Side-chain replacements in a minibinder against ribosome-binding factor A

The target is ribosome-binding factor A from unclassified Candidatus Omnitrophota.

Target sequence: MGGTRPERVANEMREYISAIIREDLKDPRIGFVTITRIEVTPDIRNAKVFFSVLGNKEEKAQTTEGLNSATGFIRKMLGVKMRIKFIPELMFKLDESAEYSLHLSQIFDKIKKEKEKDR

Starting binder sequence: SQAERLERNSIALGAEIRRLRRRREAASPEVRRVIDNRILELIELRENLKRAPSERALRLAERVLREAQ

A model of the two together, with the target as the first chain:
């Protein structure tokens, strides 16, 4: 039940990458980052690291720049912390799974008004 | 004090996570993805506050909670 090997590597990488970003990166461009998922190729040579940022558009852009510039350092730290022989190449991608232009409270307010009208 | 803010913000973040989970049940798949990402962000922020409180993290939490209503 532990999943495939790429899935287990992805889960382990997520924990280590999250810790490295919190504890080891000192770049002021990097805001509050959440790693939402990691996609590891079947041969475990490439990893797409999806992230989100609590912040506005500028904070998201600055964080993306900071993570991109830190990719080599993060991969090096993974080699120190993880005990696998091959650390996948990393690509950081801002998570676009939802269009976050809408405020959540506005979405909920619209749902509430629709339910009241259907009565 | 910083300790009081930490406690208040941690409690409020927990309450907001619970509210989002309830609203998630009735949400469309598109809205669910938005809610899930926000829940994950709030969990990570709450854990960060517990582990390594800072003025920056406290201000971020307070901003997020104001916007959440």
């Amino acid at each position: 039940m532990g999943g495939t090997r790429p899935e287990r590597v992805a889960n382990e990488m997520r924990e280590y990458i999250s810790a490295i970003i919190r504890e080891d990166l000192k770049d002021p461009r990097i805001g509050f980052v959440t790693i939402t998922r990691i996609e590891v190729t079947p041969d475990i040579r490439n990893a797409k690291v999806f992230f989100s940022v609590l912040g506005n558009k500028e904070e998201k852009a600055q964080t993306t720049e900071g993570l991109n510039s830190a990719t080599g350092f993060i991969r090096k730290m993974l080699g120190v912390k993880m005990r696998i022989k091959f650390i996948p190449e990393l690509m950081f991608k801002l998570d676009e799974s939802a269009e976050y232009s809408l405020h959540l409270s506005q979405i909920f307010d619209k749902i509430k008004k629709e339910k009241e009208k259907d009565r | 004090s910083q300790a009081e803010r930490l406690e208040r913000n941690s409690i409020a973040l927990g309450a907001e996570i619970r509210r989002l989970r309830r609203r998630r049940e009735a949400a469309s798949p598109e809205v669910r993805r938005v809610i899930d990402n926000r829940i994950l962000e709030l969990i990570e922020l709450r854990e960060n506050l517990k582990r390594a409180p800072s003025e920056r993290a406290l201000r971020l939490a307070e901003r997020v909670l104001r916007e959440a209503q």

All structures and binding effects described here are computed predictions, and none has been measured.

What does V34I, on the binder's second helix, do to the starting design? It is predicted to be neutral, so the start remains the current lead. Valine touches the target's A98, Y100 and L104, while isoleucine keeps only Y100. The similar result suggests that the other contacts matter little here.

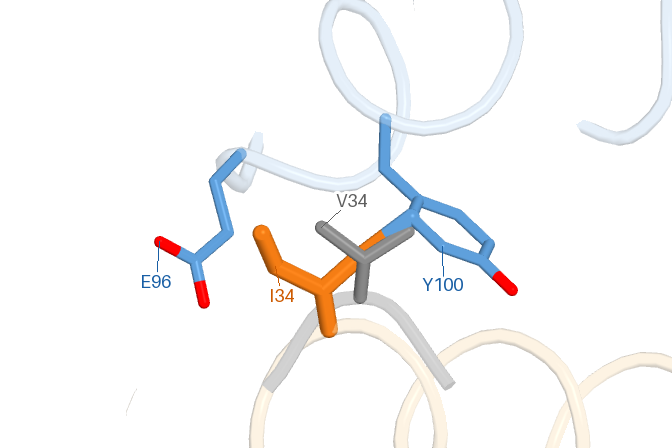
V34I, with the old binder overlaid on the new placement, the old side chain in gray, the new in orange and target E96 and Y100 in blue. Here and below, any dashes link polar atoms that lie close in one sampled model; a bond that most other predictions lack is treated as absent in the text.

How does the design respond to E41R, a charge reversal on the second helix? The replacement is predicted to be highly deleterious and is dropped. Glutamate lies against target T34 and L54 and hydrogen bonds to S52, whereas the arginine variant cannot be placed reliably. A longer, positive side chain probably cannot reproduce that fit.

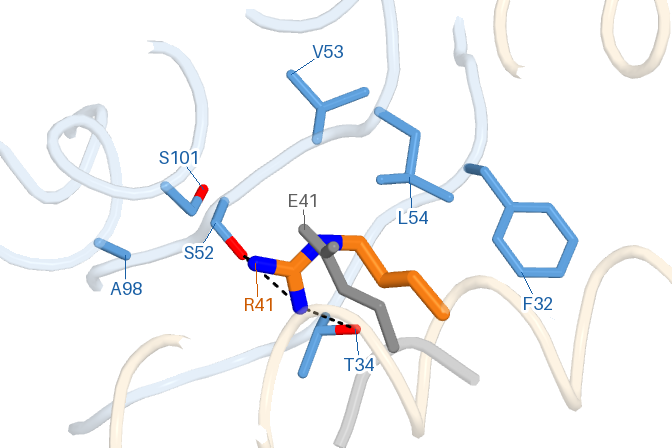
E41R among target F32, T34, S52 and L54.

What follows from E44L, one turn farther along? This is predicted to be harmful, and the current lead stands. Glutamate rests on target F32 and T34, but with leucine the binder's position becomes uncertain. The site may need a polar group as well as carbon contact.

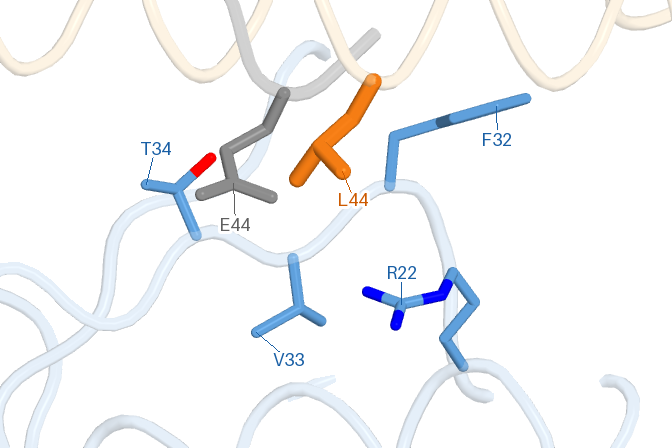
E44L near target R22, F32 and T34.

How does I35Y, also on the second helix, fare? It is predicted to be beneficial and gives a new current lead. Isoleucine touched target F108, while tyrosine meets S101. Binder R23 gains a salt bridge to target D109, and binder V34 trades target L104 for S97 and S101, so the larger ring may help by resettling the binder along this stretch.

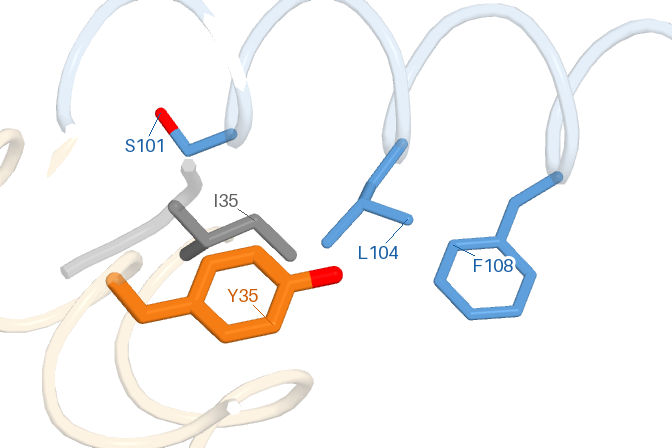
I35Y beside target S101, L104 and F108.

What happens when E41L+N48F makes the second helix more hydrophobic? The pair is predicted to be very harmful and is set aside. Binder E41 had its hydrogen bond to target S52, and binder N48 lay against target F32; now no dependable arrangement emerges. Losing the hydrogen bond may contribute, though this round cannot separate the replacements.

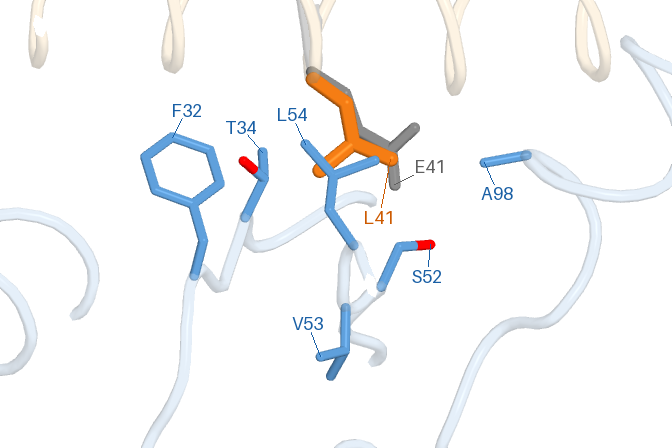
E41L with target F32, T34, S52 and L54.

What is the effect of L20V+R38V, on the first and second helices? It is predicted to be deleterious, so neither is kept. Binder position 20 goes from grazing target S105 to grazing L104, and position 38 leaves target A98 for L104 and S105. The whole binder sits differently, which makes the cause hard to assign, although valine is generally less suited to helices than either original residue.

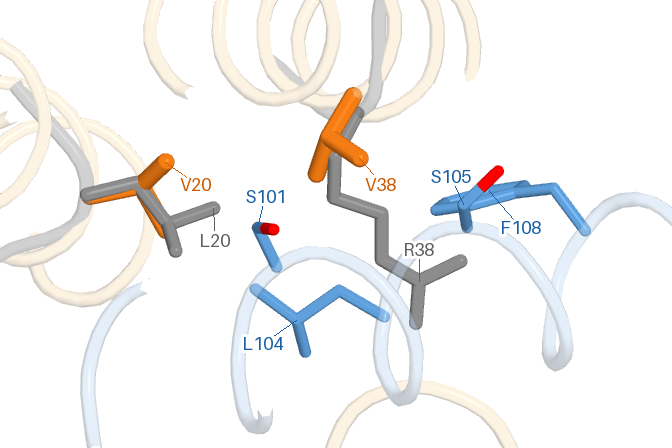
L20V+R38V near target S101, L104 and S105, with the old binder overlaid on the new placement.

Where does R23S, on the first helix, leave the design? This change is predicted to be harmful, and arginine stays. It touches target S105 and forms a salt bridge with D109, while serine makes no lasting contact. Serine presumably lacks both the reach and the charge for this target helix.

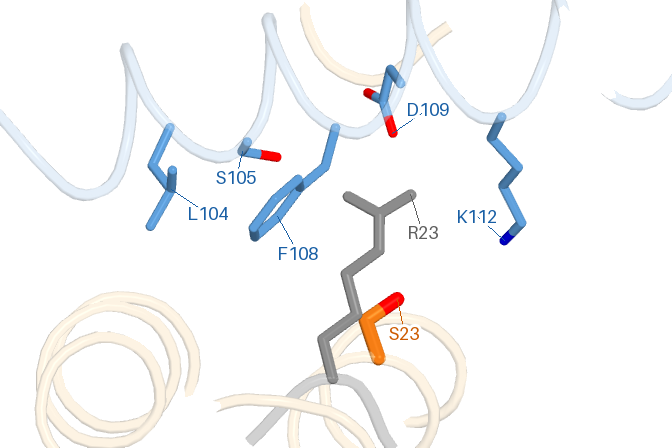
R23S facing target S105, F108 and D109.

What comes of V34S+N48L, both on the second helix? Together they are predicted to be deleterious and are discarded. At binder position 34, serine loses valine's contact with target Y100 but hydrogen bonds to the S97 backbone and, through its own backbone, to S101. Binder L48 touches target F32 as asparagine did. New hydrogen bonds need not be a net gain, since polar groups give up water to form them, but either replacement could be responsible.

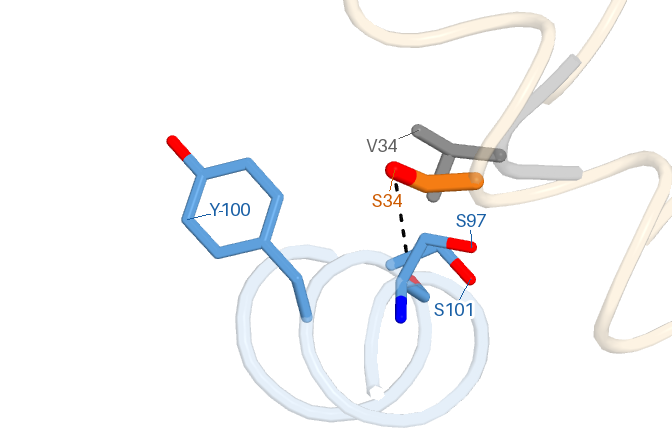
V34S beside target S97, Y100 and S101.

How does N37V+N48Q, on the same helix, compare with the current lead? It is predicted to be helpful, and both replacements carry forward. Binder V37 still touches target T36 and A98, without asparagine's hydrogen bond to S97. Binder Q48 stays on target F32, and binder E44 gains contact with target T34. Valine may suit the methyl groups of its threonine and alanine partners, though the credit belongs to the pair.

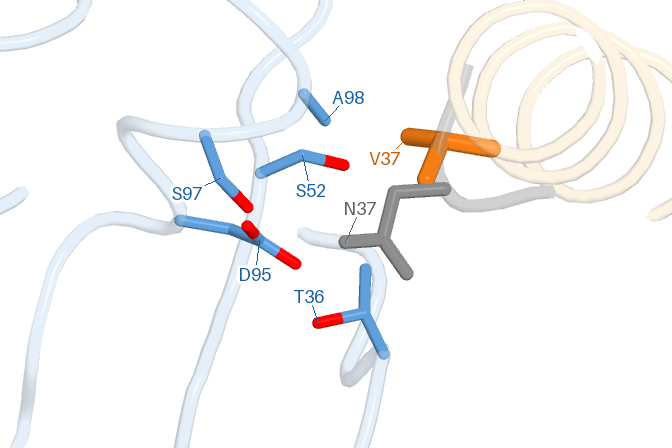
N37V near target T36, S97 and A98.

What do two aromatic rings, R33Y+E41F, do on the second helix? They are predicted to be strongly deleterious, leaving the current lead unchanged. Binder R33 had no stable partner, while E41 engaged target T34, S52 and L54. The variant has no trustworthy placement, which fits the earlier rounds that removed this glutamate.

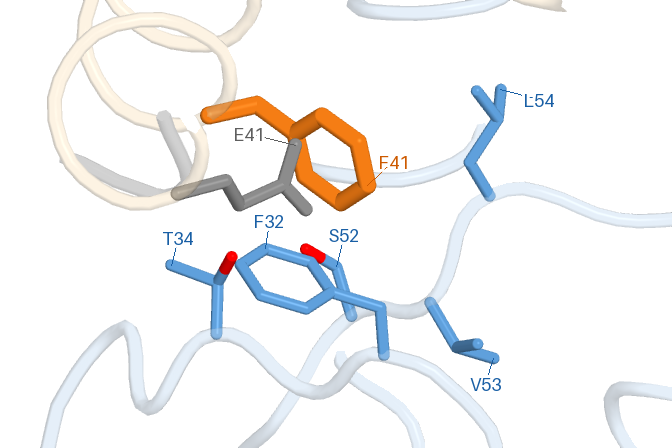
E41F among target F32, T34, S52 and L54.

What about L42V, a shorter side chain on that helix? The prediction is that it is harmful, so leucine is retained. Leucine reaches target L54, and valine apparently falls short. A new salt bridge between binder E44 and target R22 does not seem to compensate.

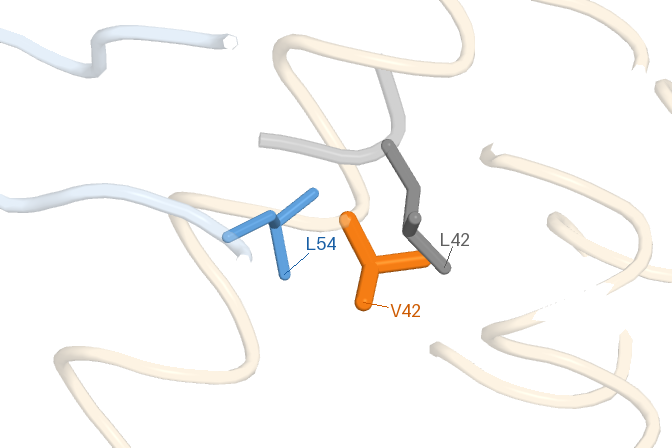
L42V next to target L54.

How does R33Y behave alone? It is predicted to be beneficial and joins the current lead. Where arginine had no regular contact, tyrosine hydrogen bonds to target T36, R37 and D95 and lies against D95, S97 and A98. A rigid ring tipped with a hydroxyl seems well matched to this polar patch. The result also points to E41F as the liability in the earlier pair.

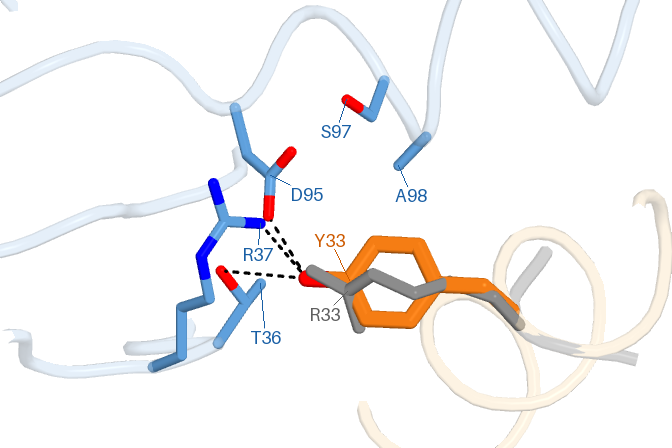
R33Y with target T36, R37, D95, S97 and A98.

What if Y33R+Y35I restores two starting residues? The reversal is predicted to be deleterious, and both tyrosines stay. Binder position 33 loses its hydrogen bonds and only brushes target S97. Position 35 swaps a hydrogen bond with target S105, its partner in the current lead, for contact with F108. This agrees with the rounds in which each tyrosine enters alone.

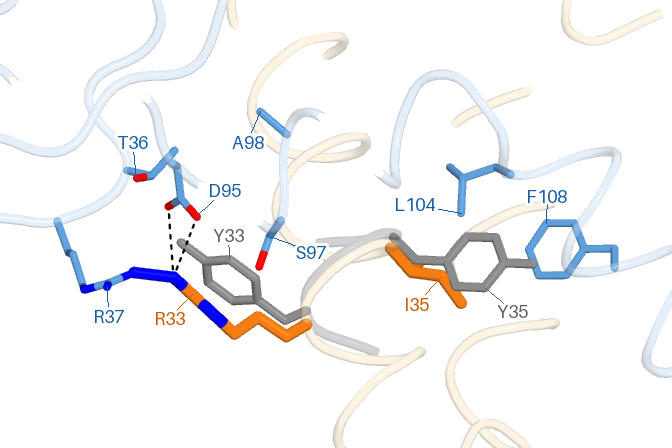
Y33R+Y35I near target T36, D95, S97 and F108.

What results from V37L+E41L, on neighboring turns of the second helix? The combination is predicted to be severely harmful and goes no further. Binder V37 sat against target T36 and A98, and E41 bonded to target S52, but the variant cannot be positioned with confidence. Loss of the glutamate is again a likely cause, possibly compounded by extra bulk at position 37.

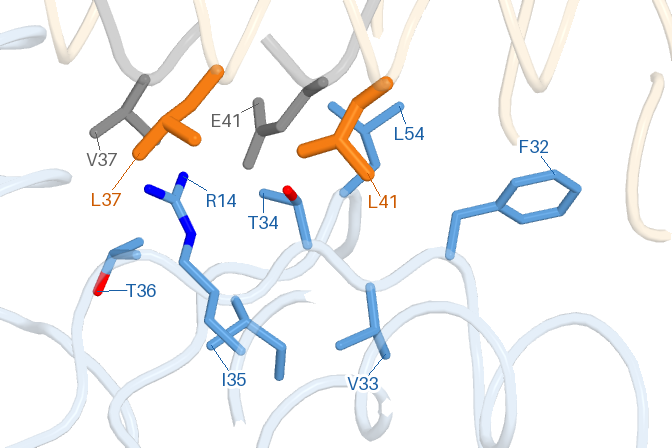
V37L+E41L with target F32, T34, T36 and L54.

And how does E30I+E41L turn out, on the same helix? It is predicted to be harmful and is not adopted. Binder E30 had no persistent contact, and isoleucine only skims target Y100. This time L41 has a defined place, against target F32, V33, T34 and L54, but the hydrogen bond to S52 is gone, as is the one from binder Y33 to target R37. Broader hydrophobic contact apparently cannot replace the glutamate's polar interaction.

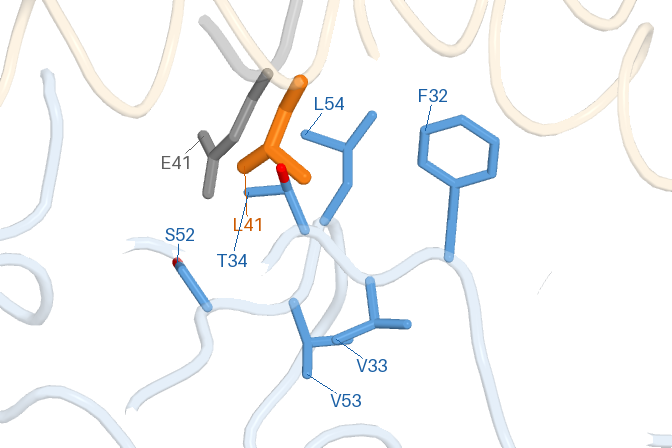
E41L among target F32, V33, T34, S52 and L54.

What does Q48T+A57F do, spanning the second and third helices? This pair is predicted to be helpful and enters the current lead. Threonine keeps glutamine's contact with target F32, and phenylalanine reaches that same residue where alanine had no steady partner. Covering the target's ring more fully is a plausible explanation, though neither replacement is tested alone.

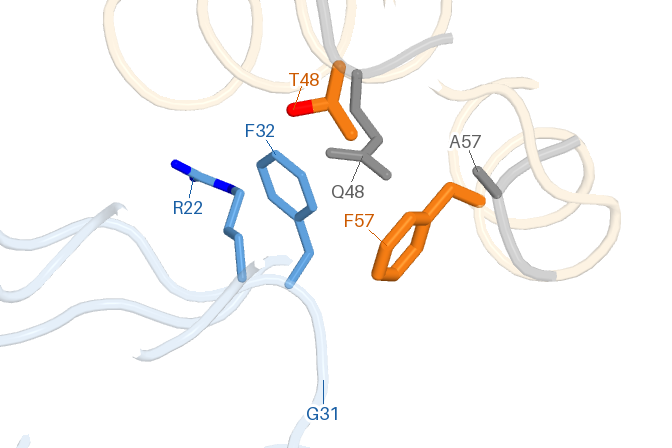
Q48T+A57F around target R22, G31 and F32.

How does the design take L45H+T48N, on the second helix? These replacements are predicted to be highly deleterious and are rejected. Binder L45 lay against target F32 and L54, with T48 also on F32; afterward, no reliable complex is modelled. Polar histidine probably suits this hydrophobic patch poorly. Earlier leads accommodate asparagine at position 48, but its share here is unknown.

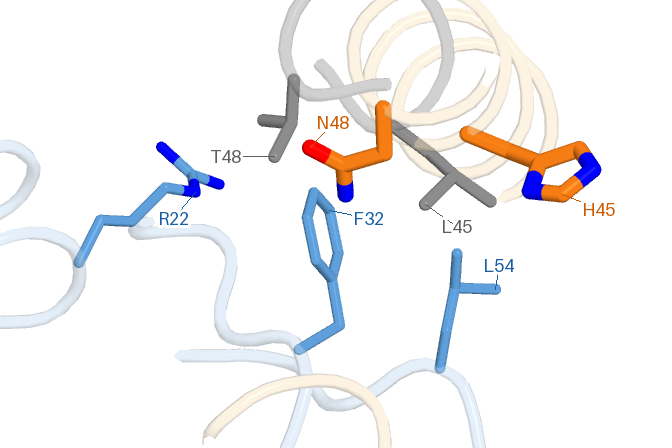
L45H+T48N by target R22, F32 and L54, with the variant overlaid on the earlier design's placement.

The best design overall carries R33Y+I35Y+N37V+N48T+A57F, a set predicted to be greatly beneficial relative to the start.

Final binder sequence: SQAERLERNSIALGAEIRRLRRRREAASPEVRYVYDVRILELIELRETLKRAPSERFLRLAERVLREAQ

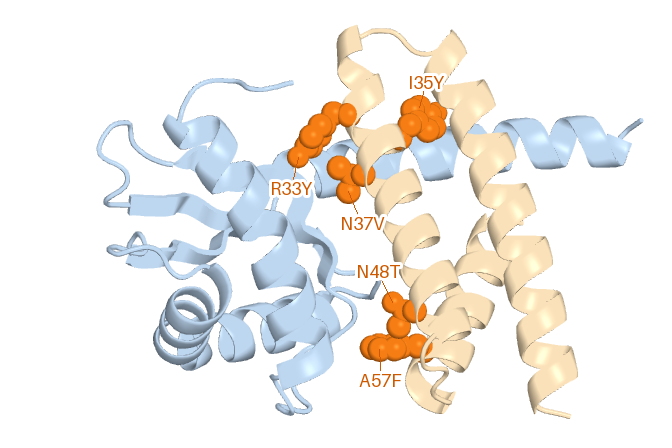
The final complex, with the target in pale blue, the binder in pale orange and side chains that differ from the start as orange spheres.

The predictions favor a binder whose second helix carries most of the interface. Above all they favor glutamate at binder position 41, hydrogen bonded to target S52. Around it, target F32 and L54 call for hydrophobic cover, supplied by binder L42, L45, F57 and L60, with T48 alongside. Binder E44 adds a salt bridge to target R22 and a hydrogen bond to T34.

Earlier in that helix, they favor tyrosine at position 33 for target T36 and D95, and accommodate a compact valine at 37 against target T36 and A98. Tyrosine is also favored at binder position 35, although the final contacts do not explain why. On the first helix, binder R23 supplies a long, positive partner for target D109.

The predictions argue against arginine or hydrophobic residues at binder position 41, leucine at 44, shorter side chains at 23 and 42, and probably a polar residue at 45.